Designing a minibinder against the thiosulfate sulfurtransferase GlpE

Target, GlpE from Oceanospirillaceae: MTYTCIDIADALPILEDNAAIVDIRDPASYQTSHMTNAISLNNDNVQEFIDSTDQERPIIVCCYHGNSSKGAAEYLASQGFKQVYSLNGGFSQWSAMFPEQCEAGQA

Starting binder, 84 residues: NEEEEKEVTKEEFKKELEEFVELAEKHRNAASKRMLLFARHFKKFLKMIEKEEDASDEAIQKRMRMFIEMARKQKRKILKAAKQ

Predicted complex (target, then binder):
Amino acid sequence: MTYTCIDIADALPILEDNAAIVDIRDPASYQTSHMTNAISLNNDNVQEFIDSTDQERPIIVCCYHGNSSKGAAEYLASQGFKQVYSLNGGFSQWSAMFPEQCEAGQA
Amino acid sequence: NEEEEKEVTKEEFKKELEEFVELAEKHRNAASKRMLLFARHFKKFLKMIEKEEDASDEAIQKRMRMFIEMARKQKRKILKAAKQ
Repeated sequence: MTYTCIDIADALPILEDNAAIVDIRDPASYQTSHMTNAISLNNDNVQEFIDSTDQERPIIVCCYHGNSSKGAAEYLASQGFKQVYSLNGGFSQWSAMFPEQCEAGQA
Repeated sequence: NEEEEKEVTKEEFKKELEEFVELAEKHRNAASKRMLLFARHFKKFLKMIEKEEDASDEAIQKRMRMFIEMARKQKRKILKAAKQ
């Protein structure tokens, strides 16, 4: 299994296909603002996410700028997920283009 | 770019959207579906800035430029694929 890097525009149809959005940034950054419906993913909950998520469900991995999300995406693909994507530009680019599609709060 | 970076007008932004939609409708495939989904967000933003008296705000200008750049990137991808 492998992952794919995608631009924001390529992510839009995937999001319509019931994708899970996982945010791997630190908790403070996530609480301040994250993509709408994103799940805060970390070492404490990653196994629970894997165990509870259909492997056919598309996953979009978001970080700050699109670099560290590649490693997380590779890991999730190694766990059997069939459609794993790393978001180019990360939350930085997403929030600049779609500030109305961001939310604040705790995981 | 340069110190003399030109402001994007609402009219120019609208023209970019119209050209983008026209190209997407010309190609009836999965790529054009992605383009039309992106166009919905482009249209939403245009409606927002049409309510604003002044589109000169730095955040609005940055956002306008980001939409245009992303649209142009998608146009290049679809035209490159059609050449294959």

The site on GlpE combines a nonpolar patch (A9, L12, P13, A96, M97, F98) with the acidic residues D7, D10, E16 and E100. The binder presents its second and third helices to this surface. All structures and binding effects here are computed, not measured, and may be mistaken. Every mutation is in the binder, and each variant is compared with the reference, the best design up to that point.

1. Q: What does M70->F do in the third helix? A: Predicted binding is much weaker, and the starting design remains the reference. M70 lies against target A9 and M97, whereas the variant cannot be placed reliably on the target. Both side chains are nonpolar, but methionine can bend to fit, and a rigid ring may be too bulky for this space.

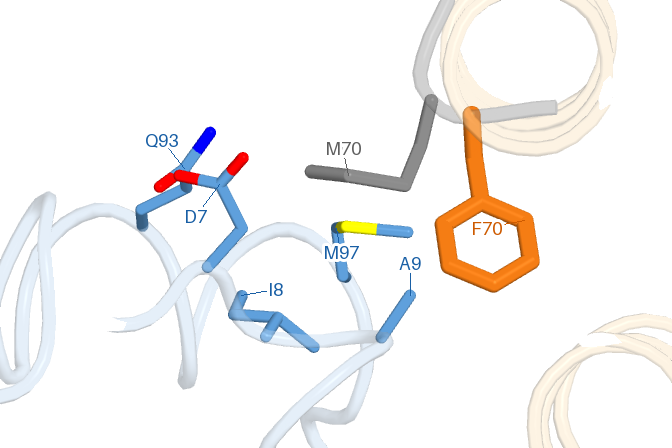
M70->F overlaid on the reference pose near target A9 and M97, with the old side chain gray, the new one orange and target residues blue. Throughout, dashed lines are the polar contacts of just the one model drawn; only those that persist from model to model count as bonds in the text.

2. Q: How does R63->M, earlier in the same helix, fare? A: It is expected to reduce affinity sharply and is dropped. R63 hydrogen-bonds to the backbone of target M97, rests against M97 and P99, and forms a salt bridge with E100. Methionine keeps a long chain without the charged tip. The variant has no dependable pose, so whether the missing polar contacts cause the loss is unclear.

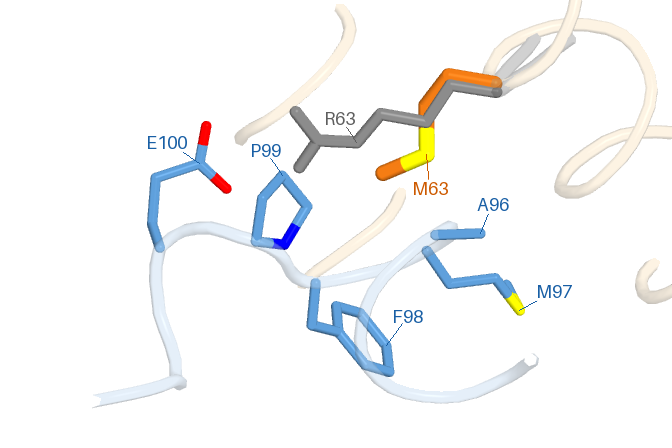
R63->M overlaid on the reference pose near target M97, P99 and E100.

3. Q: What follows from L36->I in the second helix? A: Predicted binding is stronger, and this variant becomes the reference. Neither side chain makes lasting contact with the target. Nearby, however, binder K33 gains contact with target P13, and binder R34 with target A9. The branching of isoleucine may subtly change how the helix sits, an indirect effect.

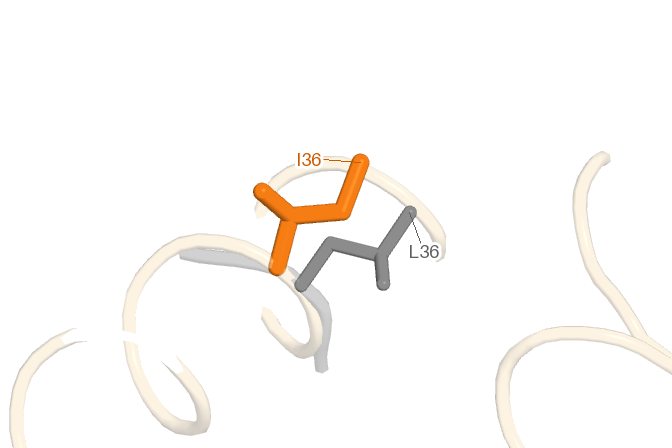
L36->I, with no target residue near enough to show.

4. Q: What happens when K33->N, R34->M, L37->F and M66->L are combined? A: Predicted affinity falls steeply, and none is carried forward. In the reference, K33 and R34 form salt bridges with target E16 and D10. L37 covers target L12, P13 and E16, while M66 meets target Q93, A96 and M97. No reliable pose emerges for the variant. Lost charge pairing or crowding by the new ring could contribute, but no single mutation can be blamed.

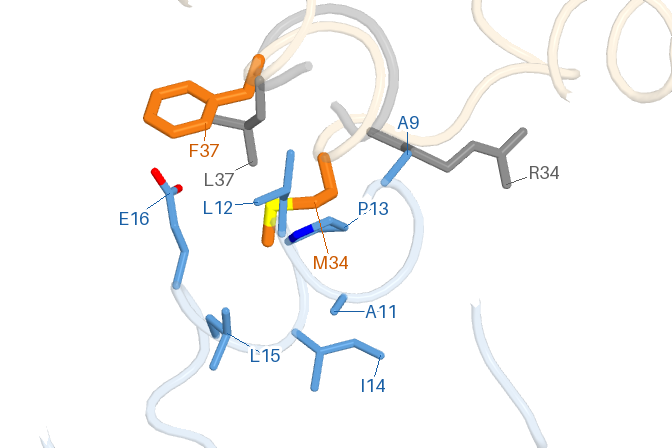
R34->M and L37->F overlaid on the reference pose near target A9, L12, P13 and E16.

5. Q: What is the effect of R34->S in the second helix? A: It is expected to enhance affinity and joins L36->I in the reference. Arginine lies across target A9, D10 and P13 and pairs with the charge of D10. Serine instead hydrogen-bonds to D10 while staying against P13, and binder Q74 gains its own hydrogen bond to D10. A small polar side chain may leave room for both helices to engage this aspartate.

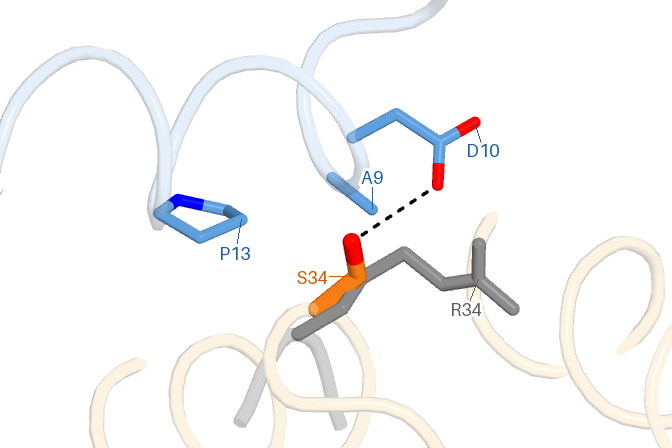
R34->S beside target A9, D10 and P13.

6. Q: How does the design respond to R63->E? A: Predicted binding is far weaker, so arginine stays. The variant lacks a trustworthy pose. Glutamate cannot reproduce arginine's hydrogen bond to the backbone of target M97, and it would bring negative charge toward target E100. Repulsion may play a part, although the similar result with neutral methionine suggests it is not the whole explanation.

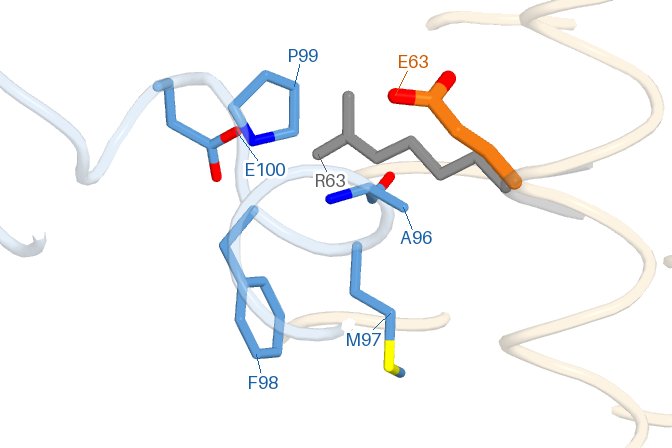
R63->E beside target M97, P99 and E100.

7. Q: What comes of F38->L in the second helix? A: Predicted binding is about the same, and the reference keeps F38. The ring touches target A9, L12 and M97, while the smaller leucine reaches only L12. Binder M70 also loses contact with A9, but binder S34 gains a hydrogen bond to the A9 backbone. These changes may roughly offset one another.

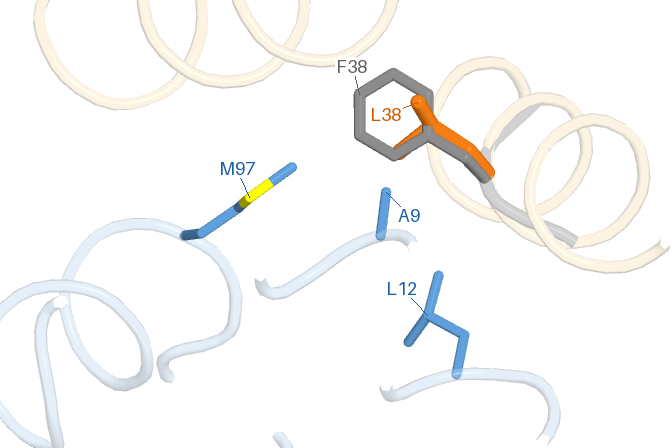
F38->L beside target A9, L12 and M97.

8. Q: What does A55->V do in the loop before the third helix? A: Expected affinity is essentially unchanged, and the mutation is not kept. Neither alanine nor valine has sustained contact with the target, so the added nonpolar bulk presumably has nothing there to cover.

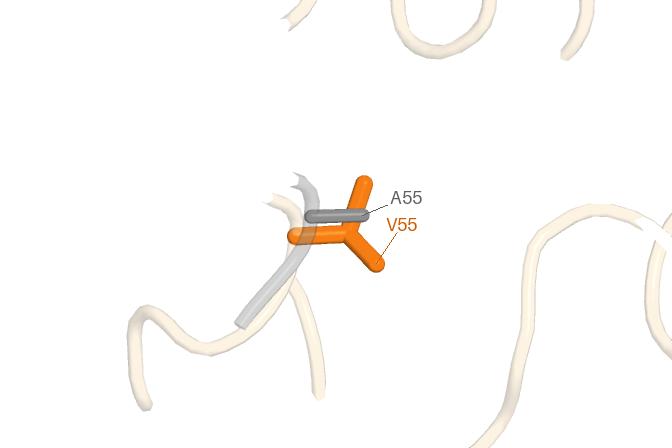
A55->V, with no target residue within drawing range.

9. Q: How does M48->E, late in the second helix, turn out? A: It makes no clear difference to predicted binding, and M48 stays. Methionine only grazes target E100, and glutamate puts a like charge near that residue. Water may screen the repulsion at this edge of the interface.

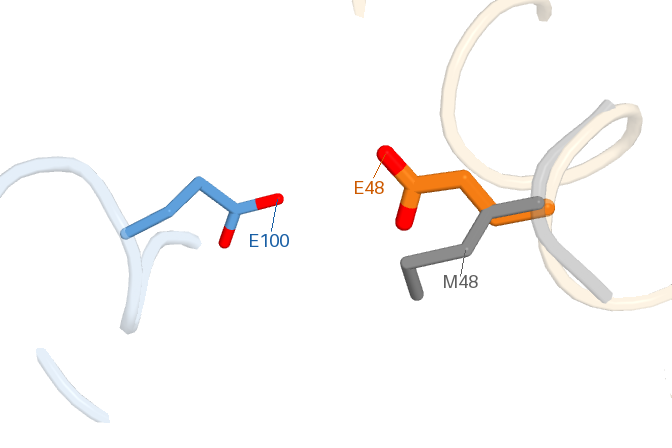
M48->E beside target E100.

10. Q: What about R63->A? A: Predicted affinity holds about level, and the reference is retained. Alanine gives up arginine's contacts with target M97, P99 and E100 and just brushes A96. Binder F38 also loses contact with target L12. Arginine's hydrogen bond and salt bridge therefore appear dispensable. Methionine and glutamate may suffer from what they introduce rather than what they remove, though the contacts do not establish this.

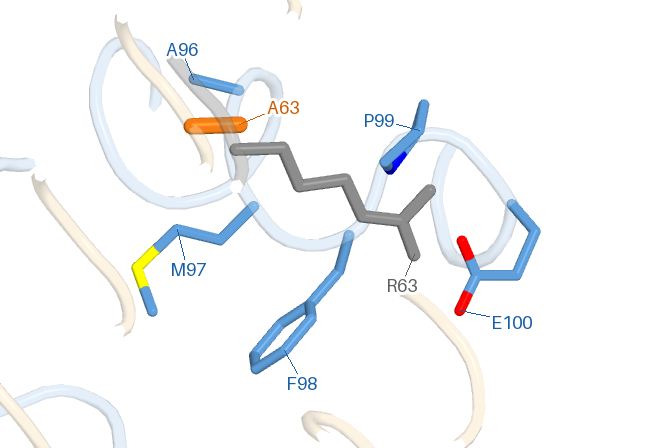
R63->A beside target A96, M97, P99 and E100.

11. Q: What results from S34->F, F38->W, R40->M and K77->T together? A: The set is expected to reduce affinity greatly and is discarded. In the reference, S34 hydrogen-bonds to target D10, and F38 sits against target A9, L12 and M97. R40 only skims target E16, while K77 forms a salt bridge with D10. The variant's placement is uncertain. Larger rings on neighbouring helical turns may crowd the surface, and D10 loses polar partners, but these effects cannot be separated.

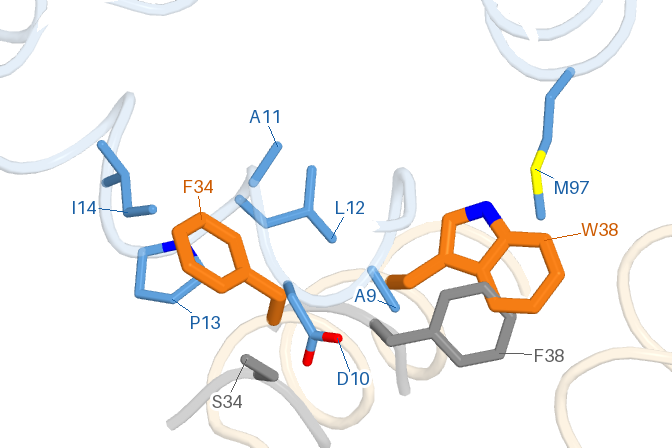
S34->F and F38->W overlaid on the reference pose near target A9, D10, L12, P13 and M97.

12. Q: What does K77->R do, late in the third helix? A: Predicted binding is comparable, so lysine remains. Both side chains form a salt bridge with target D10, which suggests either positive residue can serve. Elsewhere, binder M70 trades contact with target D7 for I8, binder F38 loses target L12, and binder Q74 loses its hydrogen bond to D10. The rearrangement brings no evident net benefit.

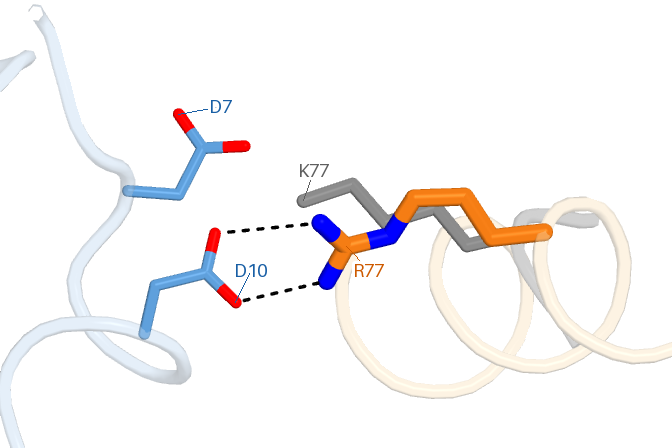
K77->R beside target D7 and D10.

13. Q: How do E4->G, I49->L, M66->L and M70->Q perform as a group? A: They are expected to enhance affinity, and all four enter the reference. Binder positions 4 and 49 have no persistent target contact before or after. L66 keeps methionine's contacts with target Q93 and M97 but not A96. Where M70 touches target D7, A9 and M97, Q70 lies against I8 and M97 and hydrogen-bonds to the A9 backbone. Glutamine is slender and flexible like methionine but has a polar tip, which plausibly suits this spot. Its share of the gain is unknown, since it is not tested alone.

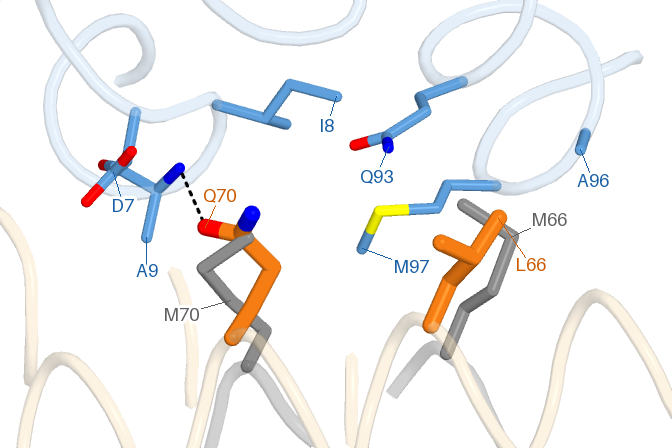
M70->Q and M66->L beside target I8, A9, Q93, A96 and M97.

14. Q: What is the outcome of S34->Y, H41->W, K62->F and K77->Y? A: Predicted binding becomes much weaker, and the reference stands. Before the change, S34 hydrogen-bonds to target D10, H41 nestles against target L12 and F98, K62 touches target A96, and K77 pairs with target D7 and D10. The variant yields no convincing bound arrangement. Large aromatic groups may obstruct the fit and displace polar contacts, though the individual contributions are unresolved.

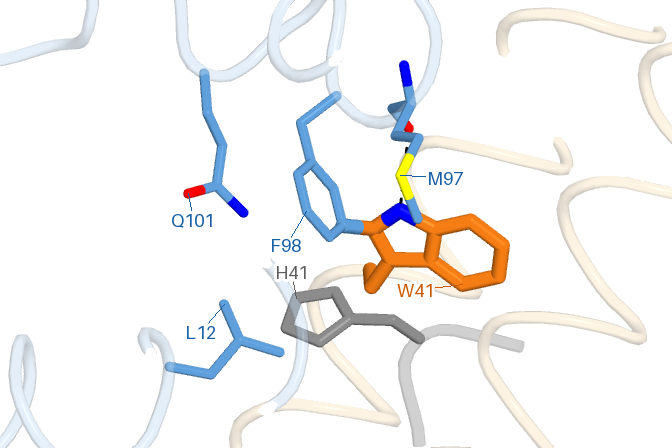
H41->W beside target L12, M97, F98 and Q101.

15. Q: What does F38->L do in the current reference? A: Once again predicted affinity hardly moves, and F38 is retained. Of the ring's target partners A9, L12 and M97, leucine now keeps only A9. Binder S34 again gains a hydrogen bond to the A9 backbone, and binder L66 gains contact with target A96. In both settings, neighbours seem to compensate for the smaller side chain.

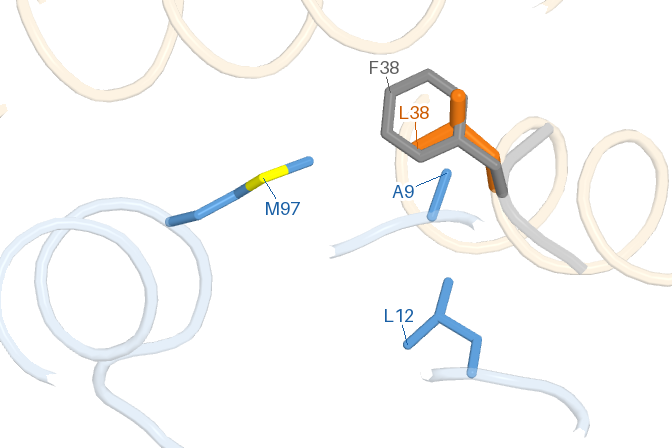
F38->L beside target A9, L12 and M97.

16. Q: How does R63->W fare? A: A large drop in affinity is predicted, and the mutation is rejected. Arginine's contacts with target M97, P99 and E100 give way to an interface that cannot be modelled with confidence. Alongside the methionine, glutamate and alanine results, this suggests that a sizeable side chain here needs arginine's complementary chemistry, whereas a very small one can stay out of the way.

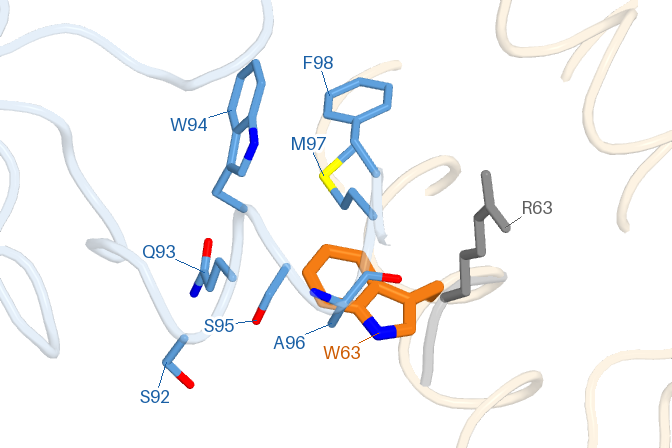
R63->W overlaid on the reference pose near target Q93, A96, M97 and F98.

17. Q: What follows from A59->P near the start of the third helix? A: Predicted binding stays much as it is, and A59 is kept. Neither residue holds a contact with the target, although binder R63 gains one with target A96. Proline often disrupts helices but is more easily accommodated in their first turn, which may explain the tolerance.

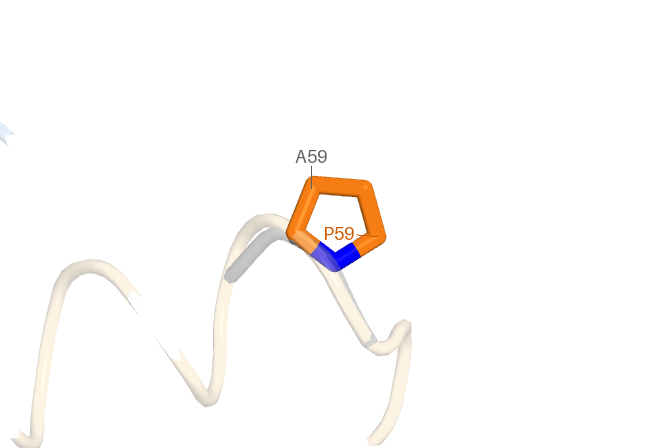
A59->P, with no target residue close enough to appear.

The best design overall is variant 13, which carries E4->G, R34->S, L36->I, I49->L, M66->L and M70->Q. Its predicted binding is far stronger than that of the starting design, and its interface is modelled with confidence.

Final binder: NEEGEKEVTKEEFKKELEEFVELAEKHRNAASKSMILFARHFKKFLKMLEKEEDASDEAIQKRMRLFIEQARKQKRKILKAAKQ

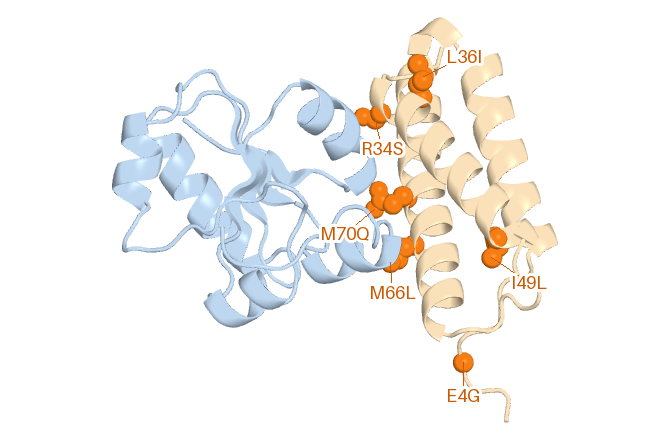
The whole final complex, with the target pale blue, the binder pale orange and side chains that differ from the start as orange spheres.

What does this target want from a binder? The predictions favor a nonpolar centre of moderate bulk. Binder L37, F38, H41, L66 and F67 together cover target A9, L12, P13, M97 and F98, and leucine also serves at position 38. At position 70 they favor a slender, flexible side chain, with glutamine able to hydrogen-bond to the target's A9 backbone. Around this centre, the favored design meets the target's acids with polar and positive groups. Binder S34 and Q74 hydrogen-bond to target D10, binder K73 and K77 face target D7 and D10, and binder K33 pairs with target E16. Small serine is preferred to arginine at 34, while lysine or arginine works at 77. Isoleucine is preferred to leucine at 36, despite lying outside the contact surface.

At binder position 63, the predictions favor arginine, which reaches target M97 and E100, and they tolerate alanine. They argue against methionine, glutamate or tryptophan there, and against phenylalanine at 70. They also disfavor the combinations that add larger rings to the second helix while removing charged partners of the target's acidic residues, although that evidence applies to the groups and not to any one mutation.